Engineer: The binder covers a mostly helical patch, with an adjoining loop, on a phosphopantetheine-binding protein from Sphingobacterium sp. ML3W.

The target, possibly a single domain of that protein, is: MPDPDEGLLGTGTEYVGARNAVESLLVLIWEEVLGRSGIGIHDNFFDLGGNSLKAMELSLLVRKKIDAKIDLRKLFLHADIESLAAEIDHALWFGKADNVKTDDENKTYISV

The starting design, an 86-residue minibinder, is: SDEEIIRELLEFFRRLGVSEGLLRLLRRYIEDALRARSEREIERYYNDFMRRAAREDPRSEEYEDAFEISNEFMLRVFRERERARQ

Predicted structure:
């Protein structure tokens, strides 16, 4: 059943929304690739209708919007936003801290 | 199936706006990669494709990330098929 996560519980116990800028960007990217909304950070990409080619689209958008390379193998093993964001944070931290701007952190640095 | 992989990958690139000339080169690369007997052969076919793409269309540089991602996908297909043989 490729039905979307409806979020009808209203409690939020199964749904966990984005907690930081990278997770927020990934939610937007997943919504674009999968054509749906209400995506939580613990949802599995393939359970939501993802496939190998959509994973390629996802990888491309992550490179374009976040300037991060993700290993497709890791995406197939750990196919949720929380895990992918951790991989991206790790990649960005080691080489590109100055190039990555999260909304909360970069406001004070670069605001006029 | 091979035919499904070829069709879906070409559609991925078609949506990106890749020229018909580049699509023909991509099809050749994908077909060769699907018939490859080693990862080294896939890498060789990919490098050959990249050289031809650069000569065919100066805009090919715009798609380099997509080309790299598709090569990763082809390597993954090869590895999965290798596992299935064992």
């Amino acid at each position: 059943m490729p039905d979307p996560d409806e979020g009808l519980l209203g409690t939020g116990t199964e749904y966990v929304g984005a907690r930081n800028a990278v997770e927020s960007l990934l939610v937007l990217i997943w919504e674009e690739v999968l054509g749906r909304s209400g995506i939580g950070i613990h949802d599995n990409f393939f359970d939501l209708g993802g496939n190998s080619l959509k994973a390629m689209e996802l990888s491309l958008l992550v490179r374009k919007k976040i300037d991060a390379k993700i290993d497709l193998r890791k995406l197939f093993l750990h196919a949720d936003i929380e895990s992918l964001a951790a991989e991206i944070d790790h990649a960005l931290w080691f080489g590109k801290a100055d190039n990555v701007k999260t909304d909360d952190e970069n406001k004070t640095y670069i605001s006029v | 199936s091979d035919e499904e992989i070829i069709r879906e990958l070409l559609e991925f690139f078609r949506r990106l706006g890749v020229s018909e000339g580049l699509l023909r080169l991509l099809r050749r690369y994908i077909e060769d990669a699907l018939r490859a007997r080693s990862e080294r052969e896939i890498e060789r076919y990919y490098n050959d494709f990249m050289r031809r793409a650069a000569r065919e269309d100066p805009r090919s540089e715009e798609y380099e990330d997509a080309f790299e991602i598709s090569n990763e996908f082809m390597l993954r297909v090869f590895r999965e098929r290798e596992r299935a043989r064992q």

How do they meet?

Analyst: The structures and binding changes here all come from computation, not measurement. Binder helices 1 and 4 lie across a hydrophobic stretch around target M56 and L60, with salt bridges to target E57, R63 and K69 at its edges. Each round is compared with the baseline, the best design so far.

Engineer: What does A66L+I69F do?

Analyst: The modelled interaction gets much weaker. In the starting design, helix 4 sets A66 against target L60, and I69 among target M56, S59, L60 and R63. The variant has no reliable pose, so crowding by the larger side chains is only an inference.

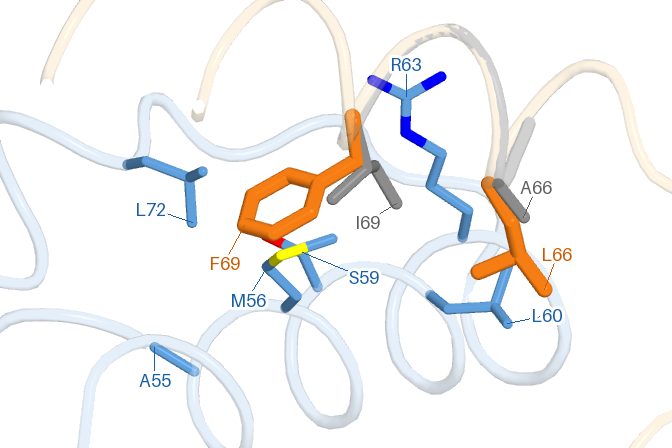
A66L+I69F overlaid on the earlier pose near target M56, S59, L60 and R63, with old side chains gray, new ones orange and target residues blue. These views use one predicted model apiece and draw its polar contacts as dashes; some don't hold up in repeat predictions, and the text doesn't count them.

Engineer: And F12Y+R15S, on helix 1?

Analyst: Predicted affinity falls steeply, and the binder's placement becomes uncertain. F12 rests on target M56 and E57, while R15 pairs with E57. Serine cannot keep that salt bridge, and tyrosine brings a hydroxyl toward a greasy surface. Either could be costly.

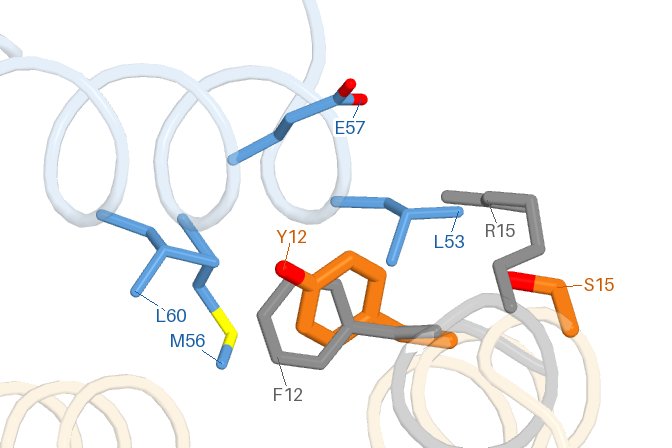
F12Y+R15S near target L53, M56, E57 and L60.

Engineer: How about F12W+A84R?

Analyst: It outperforms the baseline in silico, and both swaps carry forward. Where F12 meets target M56 and E57, W12 meets M56 and L60, so the broader ring has more hydrophobic company. Binder position 84 has no steady contact before or after. That makes tryptophan the likelier cause, though it isn't tested alone.

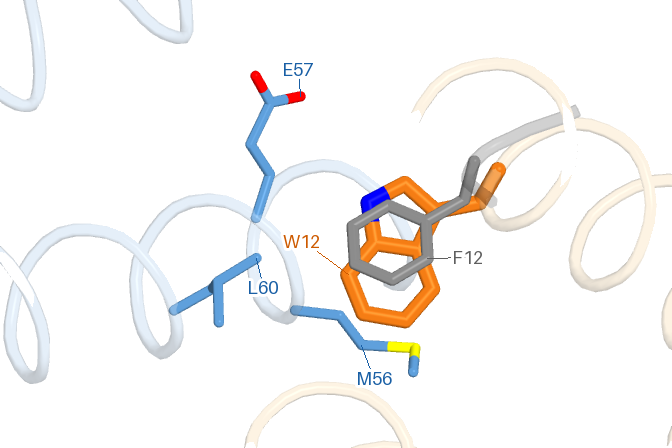
F12W beside target M56, E57 and L60.

Engineer: What about F73Y+R76Y, on helix 4?

Analyst: Predicted binding is greatly improved, making this the new baseline. Y73 keeps the old phenylalanine's contacts with target S52 and M56. Y76 replaces arginine against target F76, plausibly a better match of ring to ring. Meanwhile, target L53 trades contact with binder E8 and L9 for W12. The credit belongs to the pair.

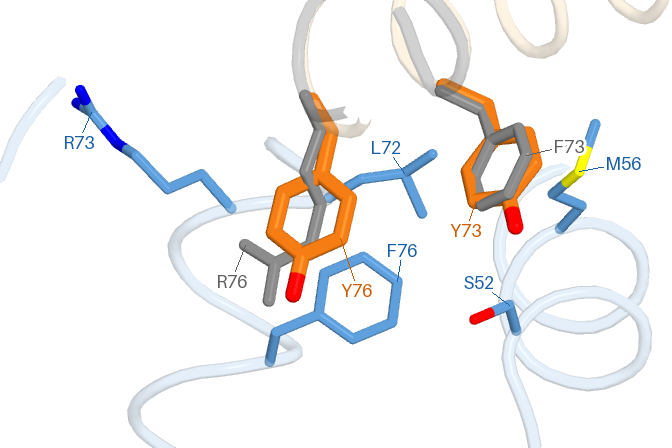
F73Y+R76Y among target S52, M56, L72, R73 and F76.

Engineer: What happens with E68D+Y73E?

Analyst: It is far inferior by the score, with no dependable pose. The baseline's E68 forms salt bridges with target R63 and K69, and aspartate keeps the charge but has less reach. Glutamate at binder 73 would put a charge where a ring covers target S52 and M56, probably a poor exchange.

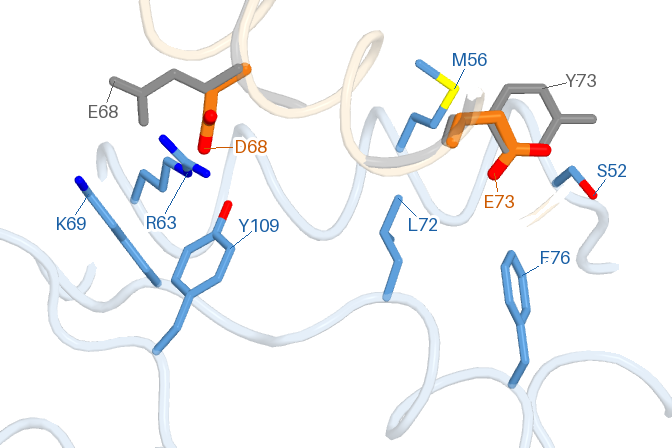
E68D+Y73E overlaid on the earlier pose near target S52, M56, R63 and K69.

Engineer: How does A66L+Y73F fare?

Analyst: Predicted affinity falls. Binder 66 only grazes target L60 as either alanine or leucine, and F73 meets target S52 and M56 just as Y73 does, so the contacts don't explain the drop. Leucine does allow a pose here, which casts suspicion on I69F in the first round, although the baseline differs.

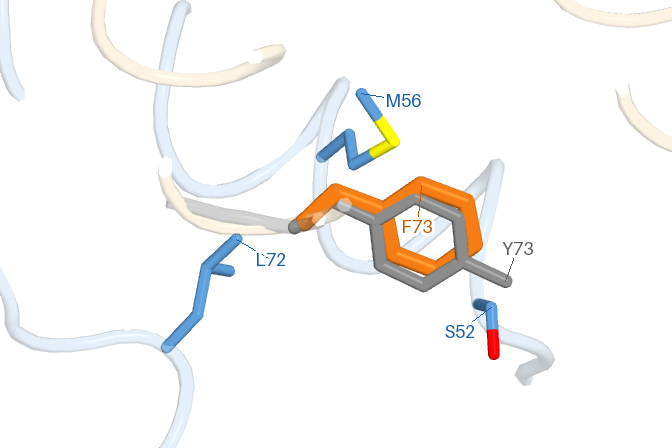
Y73F beside target S52, M56 and L72.

Engineer: And the shorter side chains of I69V+E72D?

Analyst: The design underperforms in silico. V69 still reaches target M56, S59 and R63 but loses L60. The baseline's E72, despite the like charge of target D71 nearby, leans on target L72 and hydrogen-bonds to its backbone. D72 forms a salt bridge with target R63 instead, which apparently doesn't make up for the losses.

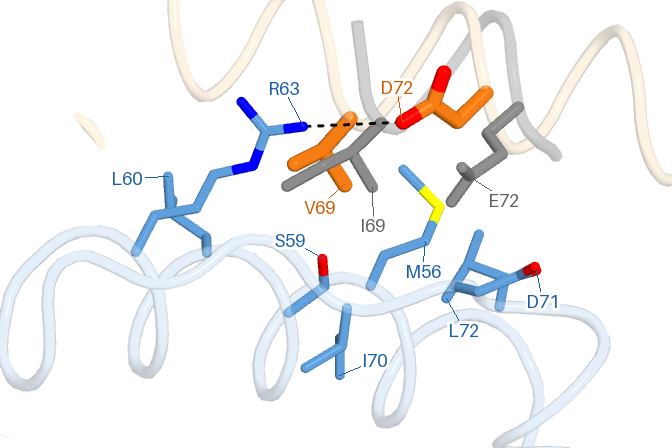
I69V+E72D near target M56, S59, L60, R63, D71 and L72.

Engineer: What comes of A66V+Y76R?

Analyst: Predicted binding is sharply reduced, and no trustworthy pose emerges. Valine adds branching where A66 brushes target L60, and arginine removes the ring lying against target F76. The starting design has a pose with that arginine, so the reversal alone may not explain this.

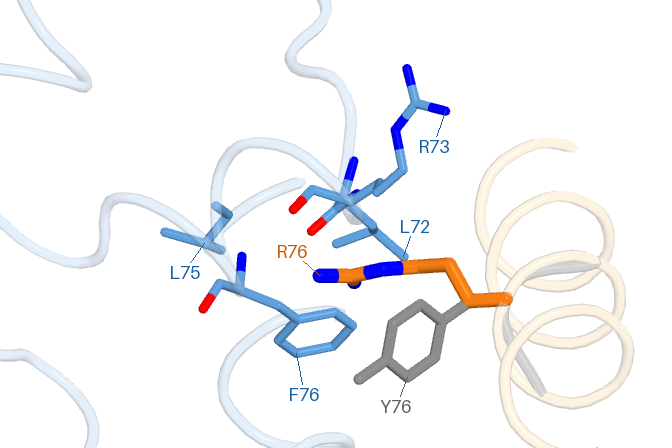
Y76R overlaid on the earlier pose near target L72, R73 and F76.

Engineer: What about I69L+E72K?

Analyst: The modelled interaction weakens greatly, leaving the pose unresolved. Leucine is as greasy as I69, but its shape may fit differently between target M56 and R63. Lysine might seem to suit target D71, yet it cannot accept a backbone hydrogen bond from target L72 as glutamate can, and it brings positive charge near target R63.

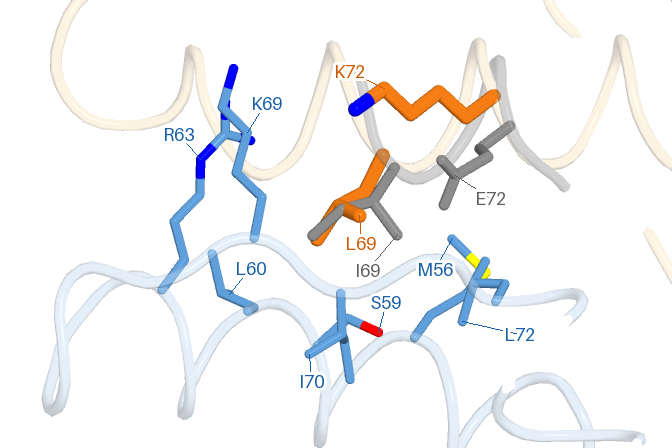
I69L+E72K near target M56, S59, L60, R63 and L72.

Engineer: And E72S+Y73A?

Analyst: Predicted affinity drops a long way. Without a credible pose, only the old contacts offer clues: E72 reaches target L72, and Y73 covers target S52 and M56. Trimming both probably leaves that stretch of helix 4 with little to hold.

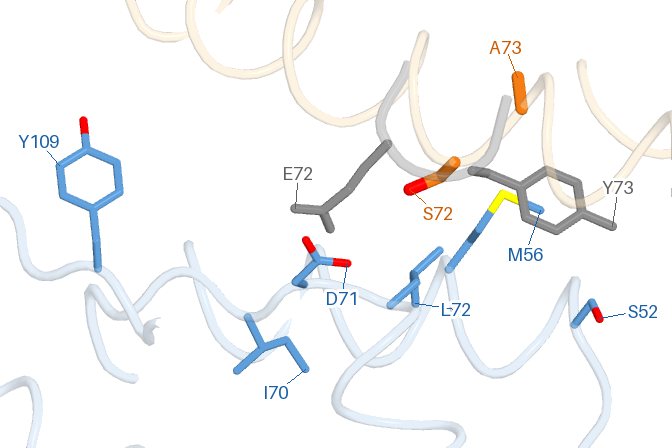
E72S+Y73A near target S52, M56, D71 and L72.

Engineer: Suppose the swaps are E72F+Y76L?

Analyst: That underperforms badly in silico. F72 still touches target L72, and L76 still touches target F76. However, the glutamate's backbone hydrogen bond is gone, as is the ring at binder 76. Hydrophobic contact alone seems insufficient, even with the like-charge pairing at target D71 removed.

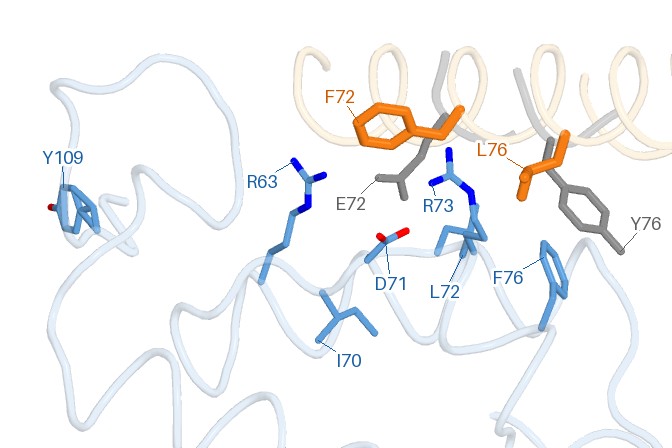
E72F+Y76L near target D71, L72, R73 and F76.

Engineer: What does I5M+S70M give?

Analyst: The modelled interaction gets stronger, and both methionines join the baseline. Binder position 5, on helix 1, has no steady target contact either way, and M70 on helix 4 skims target M56 as the serine does. The contacts don't account for the gain. A change in the binder's own packing is one possibility.

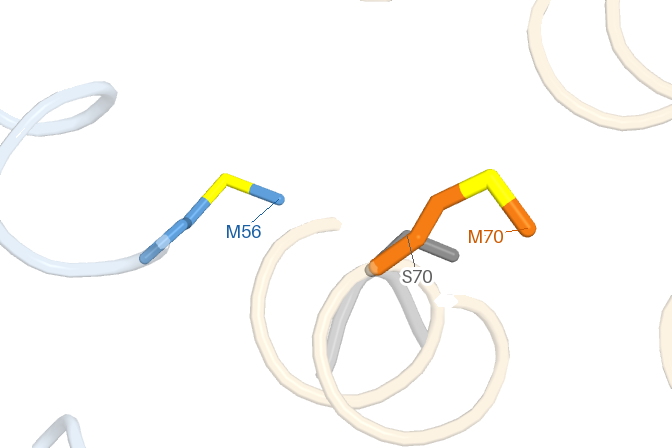
S70M beside target M56.

Engineer: How about E8Q+I69Y?

Analyst: By the score it is much inferior, and its placement is unclear. E8 has only a glancing contact with target L53, whereas I69 sits centrally among target M56, S59, L60 and R63. The bulky tyrosine is the likelier problem, echoing the round with phenylalanine there.

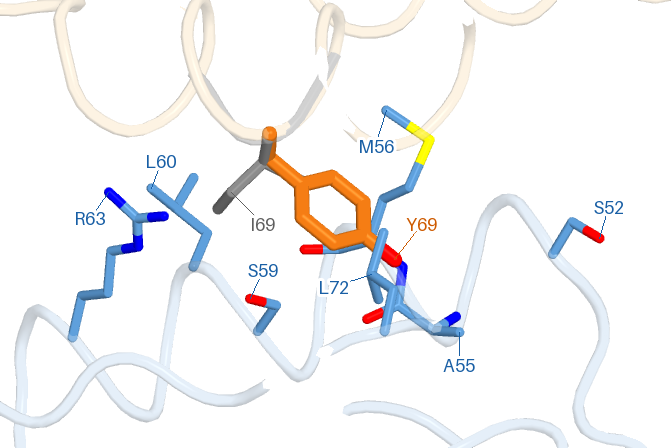
I69Y overlaid on the earlier pose near target M56, S59, L60 and R63.

Engineer: And L16V+E68K?

Analyst: Predicted binding is heavily reduced, with no settled pose. Valine shortens the helix 1 side chain resting on target L60. Lysine reverses the charge that pairs with target R63 and K69, presumably turning attraction into repulsion.

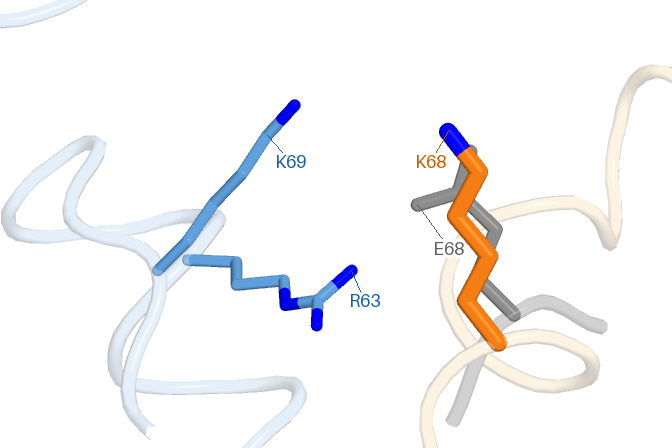
E68K beside target R63 and K69.

Engineer: What happens with D65Y+Y76M?

Analyst: There is a large fall in predicted affinity. Y65 still lies against target R63 but loses the aspartate's salt bridge, and binder I69 loses contact with that arginine. M76 adds target L72 and R73 to its F76 contact, while binder Y73 shifts from target F76 to L72. Touching more neighbours apparently doesn't replace the charge pair and the ring.

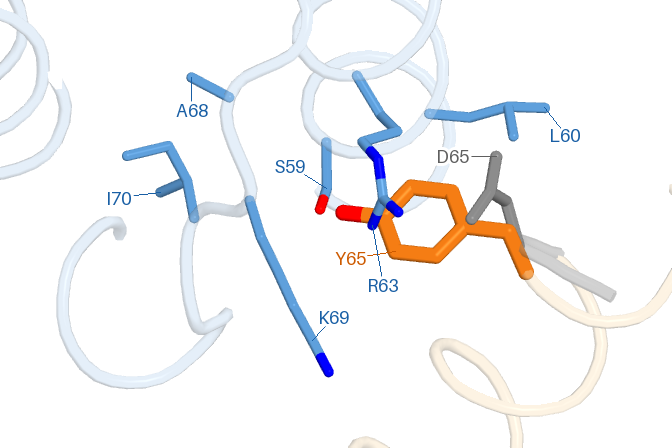
D65Y near target S59, L60, R63 and K69.

Engineer: What about L9Q+W12V?

Analyst: The modelled interaction becomes far weaker, and the binder finds no convincing position. In the baseline, L9 meets target M56, and W12 spans target L53, M56 and L60. Making one polar and the other small probably strips away much of helix 1's hydrophobic cover.

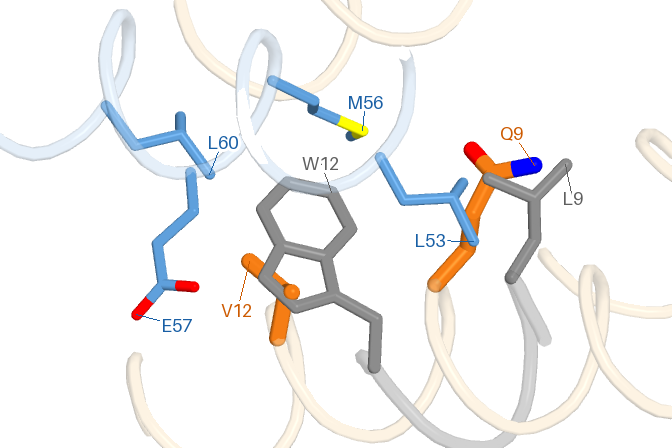
L9Q+W12V near target L53, M56, E57 and L60.

Engineer: And W12Q+L16F?

Analyst: In silico it underperforms by a wide margin. Q12 hydrogen-bonds to the backbone of target L53 and touches target E57, giving up the tryptophan's hydrophobic span. F16 keeps target L60 and adds K64. Binder F13 now meets target M56 and L60, while binder L9 moves from M56 to L53. Binder A66 loses L60, and E68 loses its bridge to target R63. The rearranged interface seems a poor substitute.

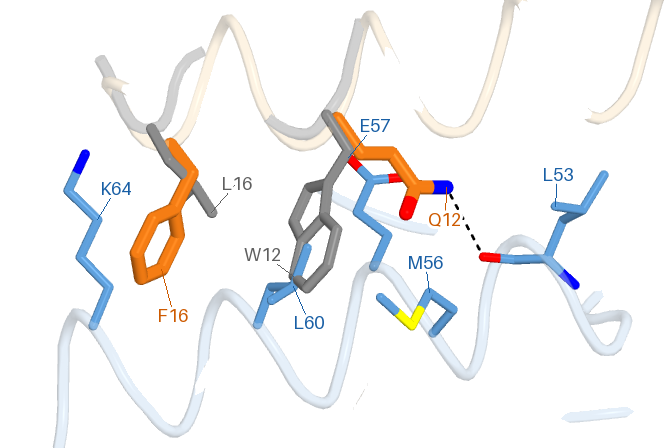
W12Q+L16F near target L53, M56, E57, L60 and K64, with the old binder overlaid on the new pose.

Engineer: How does A66G+Y73F do?

Analyst: Predicted binding is greatly reduced, and the pose is doubtful. Glycine removes the methyl group against target L60 and may loosen helix 4. Phenylalanine removes the hydroxyl from a ring that touches target S52, M56 and F76. The drop exceeds that of A66L+Y73F, hinting that glycine is costly, though the baseline has changed.

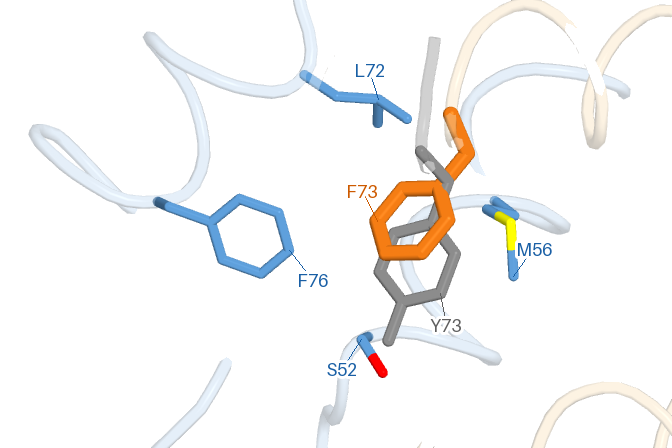
Y73F beside target S52, M56, L72 and F76.

Engineer: And Y73F+Y76D?

Analyst: Predicted affinity declines. F73 keeps target M56 but trades S52 and F76 for L72. D76 leaves target F76 for a salt bridge with target R73, though binder R79 now also sits near that positive charge. The new bridge seems not to repay the lost aromatic contacts.

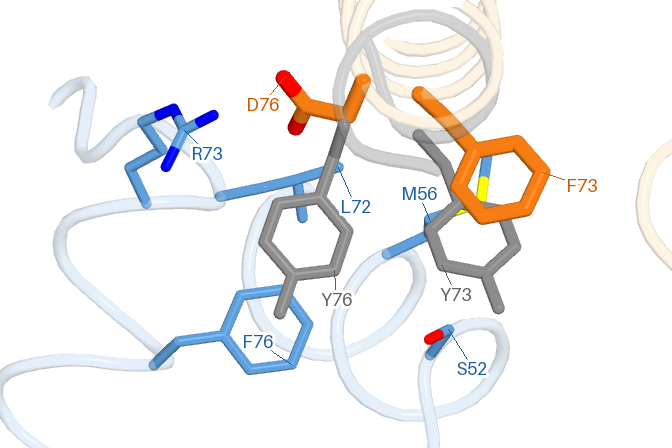
Y73F+Y76D among target S52, M56, L72, R73 and F76.

Engineer: Which design comes out best overall?

Analyst: The one carrying I5M+F12W+S70M+F73Y+R76Y+A84R. It is far superior to the start by the score, with a confidently modelled interface, though its real binding is unknown.

Its sequence is: SDEEMIRELLEWFRRLGVSEGLLRLLRRYIEDALRARSEREIERYYNDFMRRAAREDPRSEEYEDAFEIMNEYMLYVFRERERRRQ

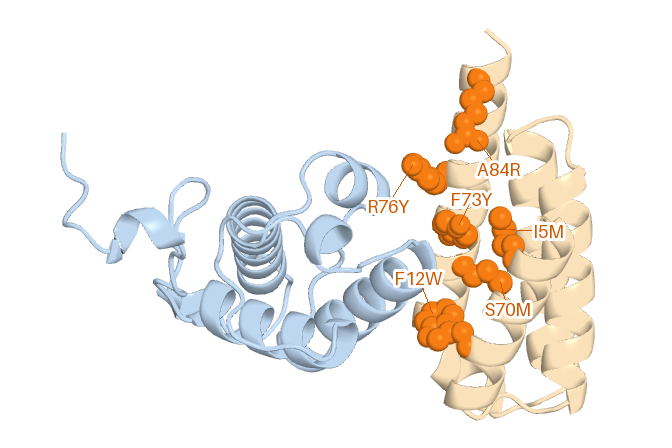
The final complex, with the target pale blue, the binder pale orange and side chains that differ from the start as orange spheres.

Engineer: So what does this target want from a binder?

Analyst: The predictions favor hydrophobic cover over target L53, M56 and L60, supplied by binder L9, L16 and the broad ring of W12. On helix 4, they favor a small alanine at 66, isoleucine at 69, and tyrosines at 73 and 76 covering target S52, M56 and F76. Around that core, they favor acidic binder residues: D65 and E68 for target R63, E68 also for target K69, and E72 for the backbone of target L72.

They disfavor rings at binder 69, small or polar replacements for W12, loss of the tyrosines, and removing, shortening or reversing those acids. Since the swaps all come in pairs, each single-position preference remains an inference. A new salt bridge or extra contact is no guarantee of better predicted binding when it displaces that arrangement.